# Antibody loops at the surface of a MazG-like protein

The target is an NTP pyrophosphohydrolase MazG-like domain-containing protein from unclassified Chloroflexota.

Target sequence: MTIREAQADLRQFLDERGWFPTDTEERYYTMLHAMEELGELARVITHLESRRAKIQAQRNDVVLQHEDLILELGDVFCHVLKLAEAYGVSTEESFQRTMAKNRAKYPLDKFKDLNLE

Starting antibody Fv, numbered sequentially along each chain: VH: EVQLLESGGGLVQPGGSLRLSCGASGFFLFASVISWVRQAPQKGLEWVSGIIVLVGKTNYADSVKGRFTISRDNSRNTVYLQMNSLRAEDTAIYYCAKLYRERFGPGFHGPFDPWGQGTLVTVSS VL: DIVMTQSPDSLAVSLGERATINCKSSQSLYLERRKDNALAWYQQKPGQPPKVLISWASTRISGVPDRFSGSGSGTDFTLTINSLQAEDVAVYFCQQTYELPRTFGQGTRLEIK

Folding the sequences together gives this model.
């Protein structure tokens, strides 16, 4: 599945339920929701890193919550796709253009044999 | 673990002023839509004011327009309600409440969840 | 403003029996594009803030027992509590989420008979 296909699949899902934003205020709430999901991802990561520190100090009898990380990463990604769709942006093209810019700015030959900082 | 906590209530004379605070723990308010809702024994629940915290867009009930101002301080993770020209009918428990948003659904039409514990405002001679 | 009217104002129901609370709005809460109704139900116990039970007329919020159910459309809505439990003693409110200002029903006090 390509990024373009994933964005199209999400758009269809939203349309079938009347959840696609159709005016400025709804797009605004979409932006806020995307930020909220990123905050939830940060909360999950912080929780998991705290549990890892405890594991070093004692036997871990608490189940690692890797599934929560998988689901929150998916939620963040889907909200980015929803926001992009709301503004008529291809996320796949956006990614491709960003990587082209980064490769031009940070060419690999500047980083070969870097044993110093 | 997501919690809202109000403070700043008290006794005040008619015409006086009071500032309420709503602090959050377990999440950041900057991505939230926060409302103040009040409850008087004889009037039930009344929505007072709301703010889209990130951008500072505000709305007010007609009963408080021009007298109350909702604001935020993102660095303190706090929303405020400045209440001026207070009247006896403003006597109530004041709650701050977060607009619940469904994961993929529209945000505007959600209920309030969570609510804070409330802070009592009494306007009396 | 949308006026929300609940009935009855109070009721007493025996443990394990069904409680029914009605809510009527002064205009339709049905959203054509969403094909659903902008209505929520809250429970409030003494000394506590309201706690949401139902959104979109019939959707239970996560963690709410399945004995709570919502139904209705347009202007007429019902909260049903099947097999009433002692901890369900509270005041129940409906709320329209259609527009600002948000408005609430006057509340229905539920007691054990």
């Amino acid at each position: 599945m390509t990024i373009r296909e994933a964005q199209a699949d999400l758009r269809q899902f939203l349309d079938e339920r009347g959840w696609f934003p159709t005016d400025t205020e709804e797009r605004y709430y979409t932006m806020l929701h995307a930020m909220e999901e990123l905050g939830e991802l940060a909360r999950v990561i912080t929780h998991l890193e705290s549990r890892r520190a405890k594991i070093q100090a004692q036997r871990n009898d608490v189940v690692l919550q890797h599934e929560d990380l998988i689901l929150e990463l998916g939620d963040v990604f889907c909200h980015v796709l929803k926001l992009a769709e709301a503004y008529g942006v291809s996320t796949e093209e956006s990614f491709q253009r960003t990587m082209a810019k980064n490769r031009a700015k940070y060419p690999l030959d500047k980083f070969k044999d870097l044993n110093l900082e | 673990e997501v919690q809202l906590l109000e403070s700043g209530g008290g006794l005040v004379q008619p015409g006086g002023s009071l500032r309420l605070s709503c602090g959050a723990s377990g999440f950041f308010l900057f991505a939230s839509v926060i409302s103040w809702v009040r409850q008087a024994p004889q009037k039930g629940l009344e929505w007072v004011s709301g703010i889209i915290v990130l951008v500072g867009k505000t709305n007010y009930a007609d009963s408080v327009k021009g007298r109350f101002t909702i604001s935020r301080d993102n660095s303190r993770n706090t929303v405020y309600l400045q209440m001026n020209s207070l009247r006896a009918e403003d006597t109530a428990i004041y709650y701050c409440a977060k607009l619940y948003r469904e994961r993929f659904g529209p945000g505007f039409h959600g209920p309030f969840d969570p609510w804070g514990q409330g802070t009592l405002v009494t306007v009396s001679s | 403003d949308i006026v929300m009217t609940q009935s009855p104002d109070s009721l007493a129901v025996s443990l394990g029996e069904r409680a029914t609370i009605n809510c009527k709005s002064s205009q339709s809460l049905y959203l054509e594009r969403r094909k659903d109704n902008a209505l929520a139900w809250y429970q409030q116990k003494p000394g506590q803030p309201p706690k949401v039970l139902i959104s979109w007329a019939s959707t239970r919020i996560s963690g709410v027992p399945d004995r709570f159910s919502g139904s209705g459309s347009g202007t007429d809505f019902t909260l049903t509590i099947n097999s009433l439990q002692a901890e369900d003693v509270a005041v129940y409110f409906c709320q329209q989420t259609y527009e600002l200002p948000r408005t609430f029903g006057q509340g229905t006090r539920l007691e054990i008979k």

Every statement about binding here is inferred from computed structures, and nothing has been measured.

## The heavy-chain loops and CDR-L1

Trial 1, VH Glu102Asn + VH Phe108Val + VL Arg33Asn, scores below the starting design, which remains the running best. The changes remove a charge and an aromatic ring from CDR-H3 and a charge from CDR-L1. Neither design can be placed reliably on the target, so contacts cannot explain the result.

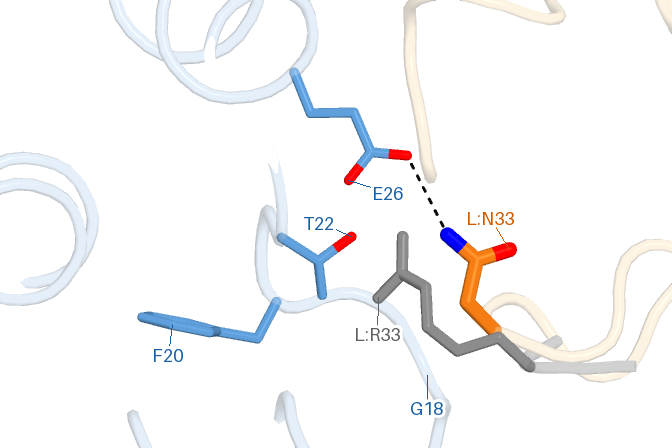
VL Arg33Asn is shown with target Gly18, Phe20, Thr22 and Glu26, with the old side chain gray, the new one orange and target residues blue. Only one of the repeated predictions is pictured each time, with dashes for its possible hydrogen bonds; the text follows the consensus of the predictions, so the two can differ.

Trial 2, VH Val33Ala + VH Leu54Trp + VH Phe104Trp, is predicted to boost binding and becomes the running best. A credible pose now appears. In CDR-H2, VH Trp54 lies against target Tyr28, Met31, Leu32 and Met35 and hydrogen-bonds to the Tyr28 backbone. In CDR-H3, VH Trp104 meets target Leu10, Trp19, Cys78 and His79, while VH Ala33 in CDR-H1 grazes target Tyr29 and Leu32. Broad indole rings plausibly suit these largely nonpolar patches, but no single change can take the credit.

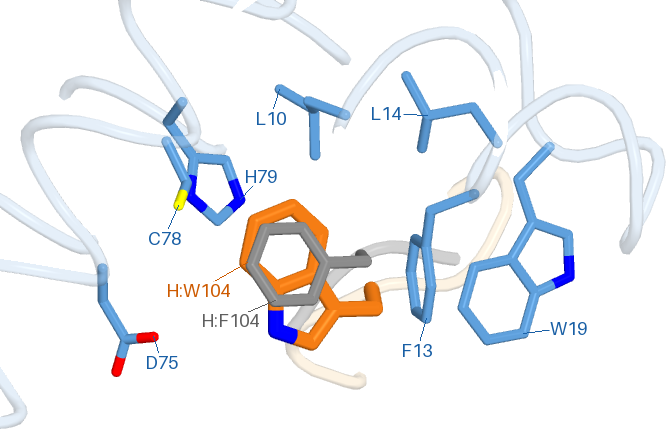
VH Phe104Trp is shown among target Leu10, Trp19, Cys78 and His79.

With VH Val55Ile + VH Gly105Tyr + VH Pro106Ile in trial 3, predicted binding is weaker. VH Ile55 touches target Tyr28 as valine does, and in CDR-H3, Tyr105 and Ile106 press against target Trp19 and Glu26, respectively. However, VH Trp54 loses its hydrogen bond and its contact with target Leu32, and VH Lys57 leaves target Tyr28. The added bulk may unseat CDR-H2.

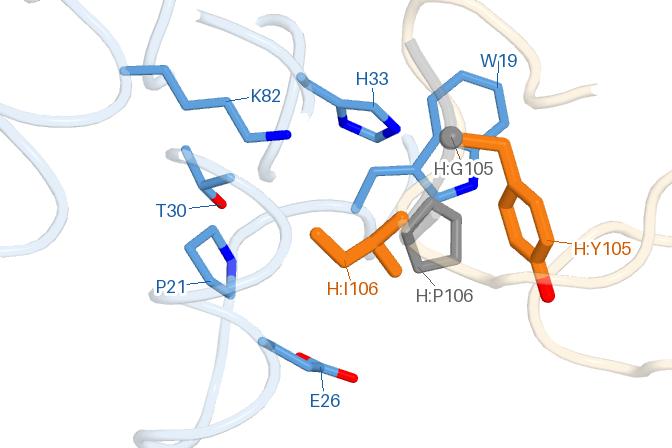
VH Pro106Ile and VH Gly105Tyr appear with target Trp19, Glu26, His33 and Lys82.

## VH position 103 and the acidic patch

Trial 4, VH Arg103Lys, scores about level with the running best and is not kept. This CDR-H3 arginine forms salt bridges with target Glu37, Glu72 and Asp75. Lysine retains those to Glu37 and Asp75, along with a hydrogen bond from its backbone to target His79, so the link to Glu72 seems dispensable.

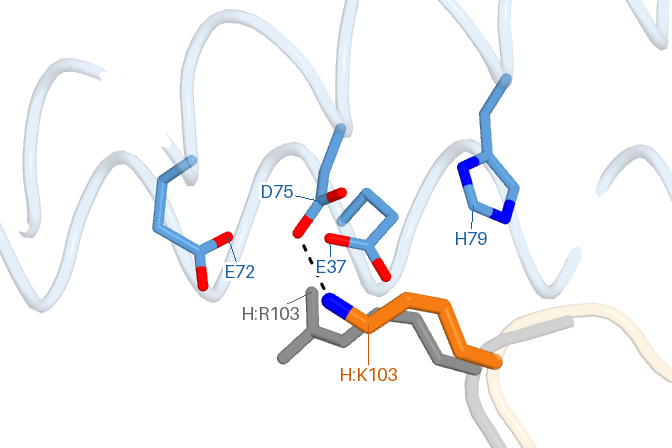
VH Arg103Lys is drawn beside target Glu37, Glu72, Asp75 and His79.

Trial 5, VH Ser32Asn + VH Arg103Lys + VL Arg33Met, is far less likely to bind, by the model. No reliable pose remains. In the running best, VH Ser32 skims target Leu32 and Glu36, while VL Arg33 pairs with target Glu26 and hydrogen-bonds to the backbone of target Gly18 and Phe20. Methionine's side chain can do neither. Since the lysine is tolerated alone, suspicion falls on the other changes or on the combination.

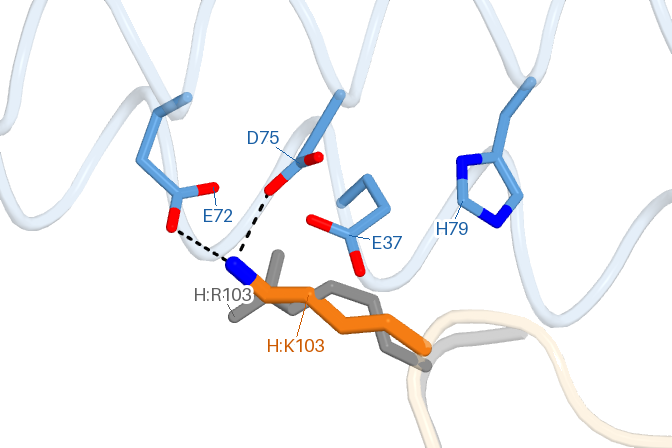
VH Arg103Lys, one of this trial's changes, appears with target Glu37, Glu72, Asp75 and His79.

## CDR-H1 beside target Tyr29

Trial 6, VH Ala33Gly, is inferior by the score. Glycine gives up alanine's light touch on target Tyr29. VH Leu99 also loses that ring and VH Trp54 loses its hydrogen bond, although VH Phe108 gains target Leu32. The methyl group may help position its neighbours, or glycine may leave the loop too flexible.

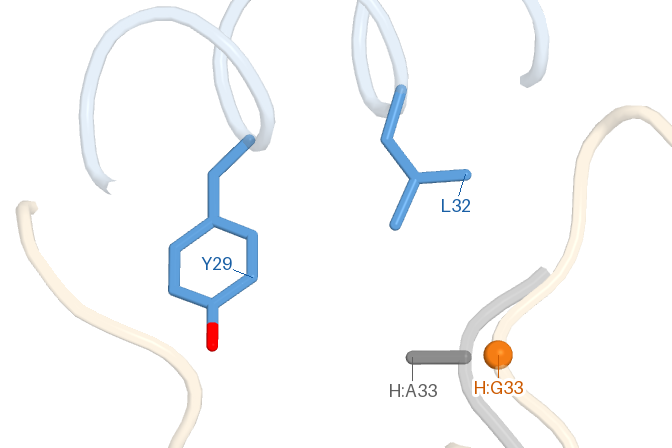
VH Ala33Gly is shown with target Tyr29 and Leu32.

## CDR-H3 and the light-chain loops

Trial 7, VH Trp104Pro, leaves predicted binding about unchanged, and tryptophan stays. Proline keeps target Trp19 but gives up Leu10, Cys78 and His79, and VH Arg103 loses its salt bridges. The contacts do not explain why this costs so little, a reminder that a convincing interaction need not be essential.

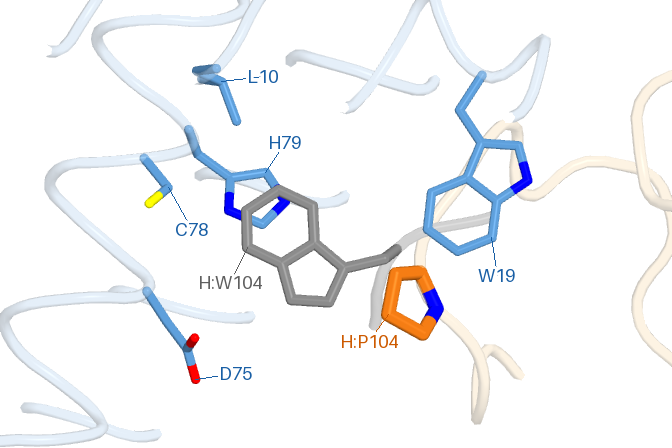
VH Trp104Pro is drawn with target Leu10, Trp19, Cys78 and His79.

Trial 8, VH Arg103Lys + VH Gly105Val + VL Leu100Lys, scores above the running best and replaces it. In CDR-L3, where leucine has no lasting contact, VL Lys100 forms a salt bridge with target Glu25. VH Val105 rests on target Trp19, which glycine only brushes, and VH Lys103 keeps the bridge to target Asp75. Nearby, VH Trp104 gains packing and a backbone hydrogen bond with target Lys82, and VH Pro106 reaches target Glu26. Because VH Arg103Lys alone is neutral, the new charge pair and closer packing are the likelier causes, though neither is isolated.

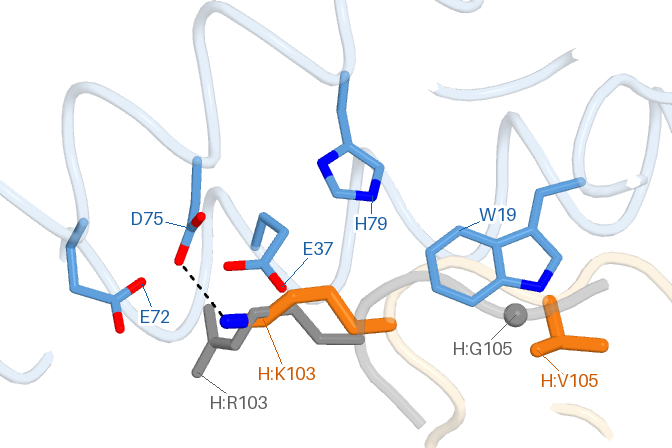
VH Arg103Lys and VH Gly105Val appear with target Trp19, Glu37, Glu72, Asp75 and His79.

For trial 9, VH Phe30Val + VH Lys103Leu + VL Arg33Trp, predicted binding is much weaker. VH Val30 in CDR-H1 still touches target Met35, but VH Leu103 cannot pair with target Asp75. VL Trp33 leans on target Trp19, abandoning arginine's hydrogen bonds to that loop and its bridge to target Glu26. VH Glu102 also loses its backbone hydrogen bond to target His33. Nonpolar contact seems a poor substitute for this polar network.

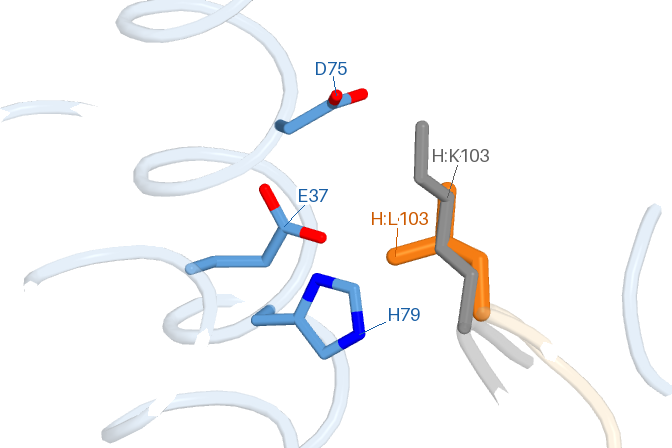
VH Lys103Leu is shown beside target Glu37, Asp75 and His79.

Trial 10, VH Leu99Tyr, is predicted to diminish binding sharply. Either residue at this CDR-H3 position contacts target Tyr29, but with tyrosine, VH Trp54 parts from target Leu32 and VH Lys103 from target Glu37. VH Arg101 gains target His33. The larger ring may shift the surrounding loops, though these modest differences hardly account for so large a drop.

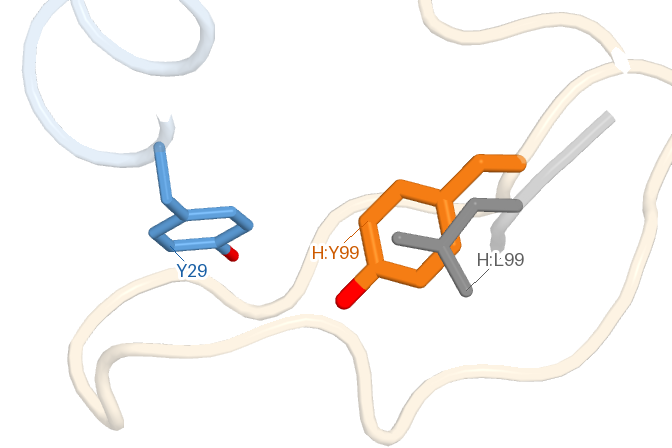
VH Leu99Tyr is drawn next to target Tyr29.

## VH position 106 and the target's Trp19 loop

Trial 11, VH Pro106Lys, scores below the running best. Lysine keeps proline's contacts with target Trp19 and Glu26, adding a salt bridge to Glu26 and a hydrogen bond to the target Phe20 backbone. Yet the backbone hydrogen bonds from VH Glu102 to target His33 and from VH Trp104 to target Lys82 disappear. Proline's rigidity may support a loop shape worth more than the local gains.

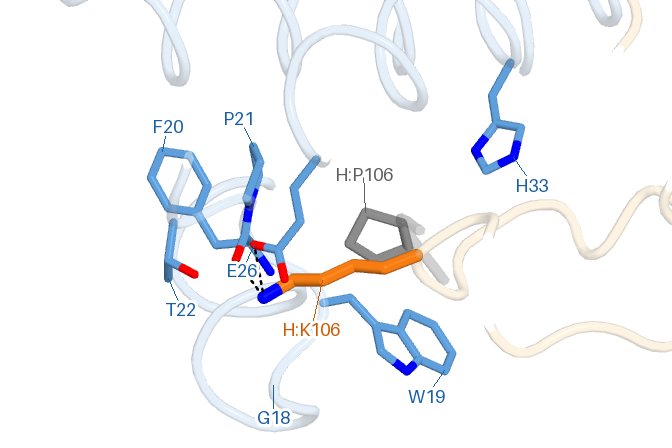
VH Pro106Lys appears with target Trp19, Phe20, Glu26 and His33.

Trial 12, VH Pro106Tyr + VL Arg33Tyr + VL Arg34His, is less likely to bind, by the model. VH Tyr106 spreads over target Trp19, Phe20, Pro21 and Glu26, but VH Glu102 again loses its bond to target His33. VL Tyr33 keeps a hydrogen bond to target Phe20 while lacking the charge to pair with Glu26, and VL His34 only skims target Arg17 and Gly18. Losing the proline or the salt bridge could each contribute.

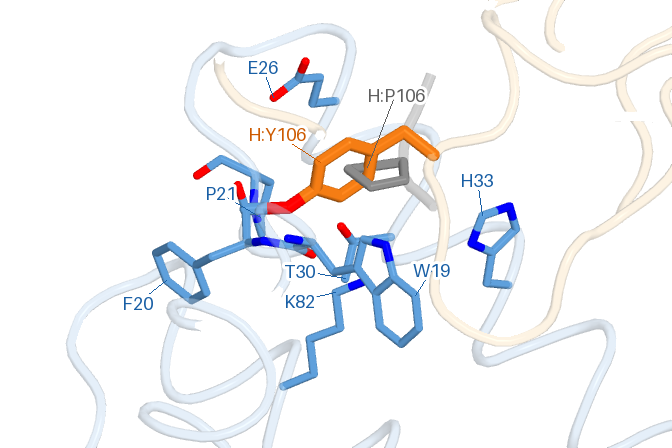
VH Pro106Tyr is shown with target Trp19, Phe20, Pro21 and Glu26.

## CDR-H3 against the target helices

Trial 13, VH Leu99Gly + VH Lys103Leu + VH Trp104Phe, is far inferior by the score. VH Gly99 no longer reaches target Tyr29, VH Leu103 forfeits the bridge to target Asp75, and VH Phe104 misses target Leu10 and Leu14. The losses may add up, and the tolerated proline at VH position 104 argues against blaming the smaller ring alone.

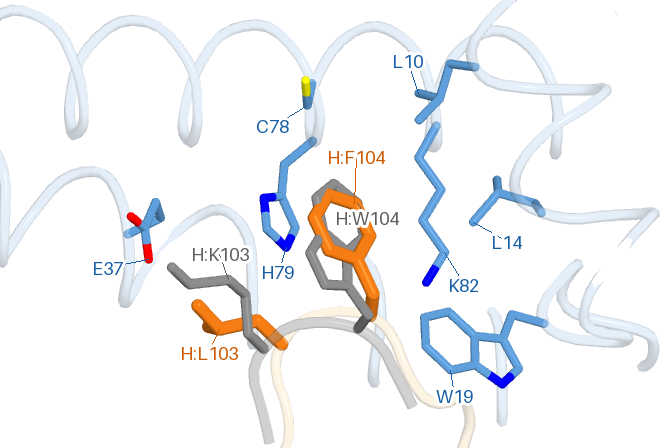
VH Trp104Phe and VH Lys103Leu are drawn with target Leu10, Leu14, Trp19, Glu37 and His79.

In trial 14, VH Lys57Thr + VH Leu99Phe + VH Lys103Arg is predicted to diminish binding. The shorter VH Thr57 in CDR-H2 scarcely reaches target Tyr28, while VH Phe99 stays on target Tyr29. VH Arg103 loses target Asp75 and His79 and merely brushes Tyr29 and His33. Since arginine reaches the acidic patch in earlier designs, its displacement probably reflects the changed surroundings.

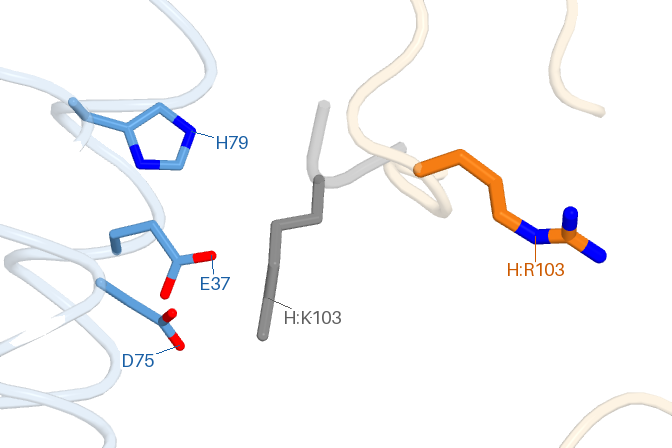
VH Lys103Arg appears with target Glu37, Asp75 and His79.

## The light-chain edge and its neighbours

With VL Arg34Phe in trial 15, predicted binding is stronger, and the change joins the running best. Arginine at this CDR-L1 position only grazes target Gly18, whereas phenylalanine settles against Gly18 and Trp19. VL Arg33 also closes on Gly18, although VH Lys103 loses its packing with target Glu37. A flat ring plausibly suits the exposed glycine backbone and its aromatic neighbour.

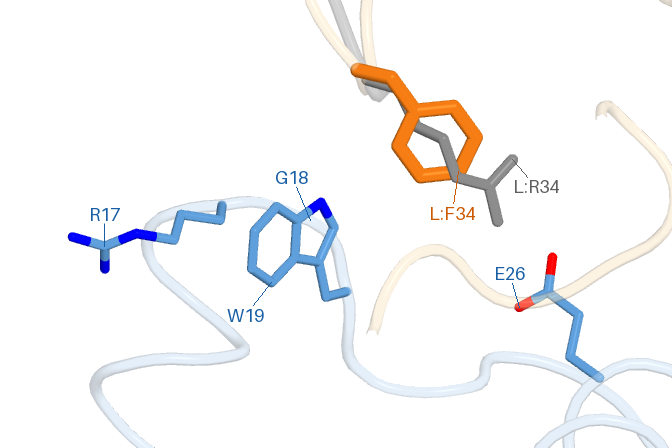
VL Arg34Phe is shown with target Arg17, Gly18, Trp19 and Glu26.

Trial 16, VH Ala33Leu + VH Pro106Lys + VL Lys100His, scores far below the running best. VH Leu33 presses on target Tyr29, but VH Lys106 has no stable partner and VH Trp104 loses its hydrogen bond to target Lys82. VL His100 gives up target Glu25, which pairs with VH Lys57 instead. That exchange suggests a shifted pose, perhaps driven partly by the bulkier leucine.

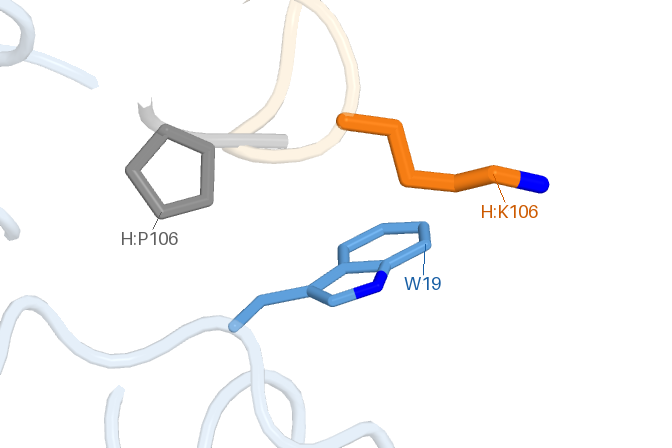
VH Pro106Lys is drawn with target Trp19, with the old binder laid onto the new pose.

## The whole interface

The best design overall comes from trial 15 and carries VH Val33Ala + VH Leu54Trp + VH Arg103Lys + VH Phe104Trp + VH Gly105Val + VL Arg34Phe + VL Leu100Lys. It scores far above the start, and its interface is predicted with moderate confidence.

Final sequence: VH: EVQLLESGGGLVQPGGSLRLSCGASGFFLFASAISWVRQAPQKGLEWVSGIIVWVGKTNYADSVKGRFTISRDNSRNTVYLQMNSLRAEDTAIYYCAKLYREKWVPGFHGPFDPWGQGTLVTVSS VL: DIVMTQSPDSLAVSLGERATINCKSSQSLYLERFKDNALAWYQQKPGQPPKVLISWASTRISGVPDRFSGSGSGTDFTLTINSLQAEDVAVYFCQQTYEKPRTFGQGTRLEIK

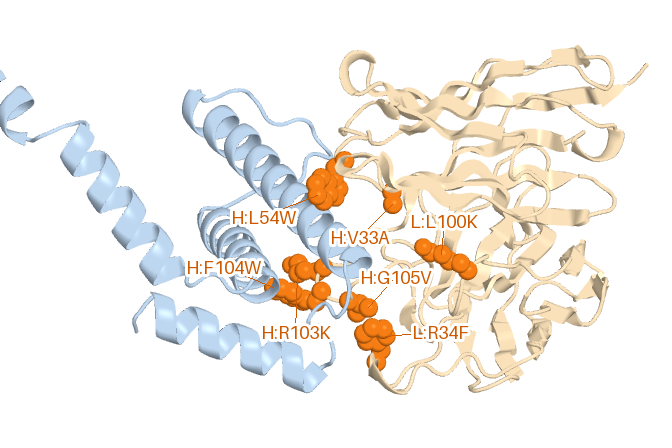
The final complex is shown with the target pale blue, the binder pale orange and side chains that differ from the start as orange spheres.

The predictions favor aromatic and nonpolar packing: VH Trp54 on the target helix from Tyr28 to Met35, and VH Trp104, VH Val105 and VL Phe34 around target Trp19. Of these, only VL Phe34 shows a benefit on its own, and VH position 104 also accepts proline.

They also favor positive side chains facing the target's acids: VL Arg33 at Glu26, VL Lys100 at Glu25, VH Lys98 at Glu36, VH Arg101 at Glu37, and lysine or, depending on context, arginine at VH position 103 opposite Asp75.

Near target Tyr29, the preferred fit is alanine at VH position 33 and leucine at VH position 99, while proline is favored at VH position 106. The predictions argue against glycine at either of the first two, an aromatic ring at VH position 99, removing the charge of VL Arg33 or VH Lys103, and trading the proline for a larger side chain, even one that adds contacts.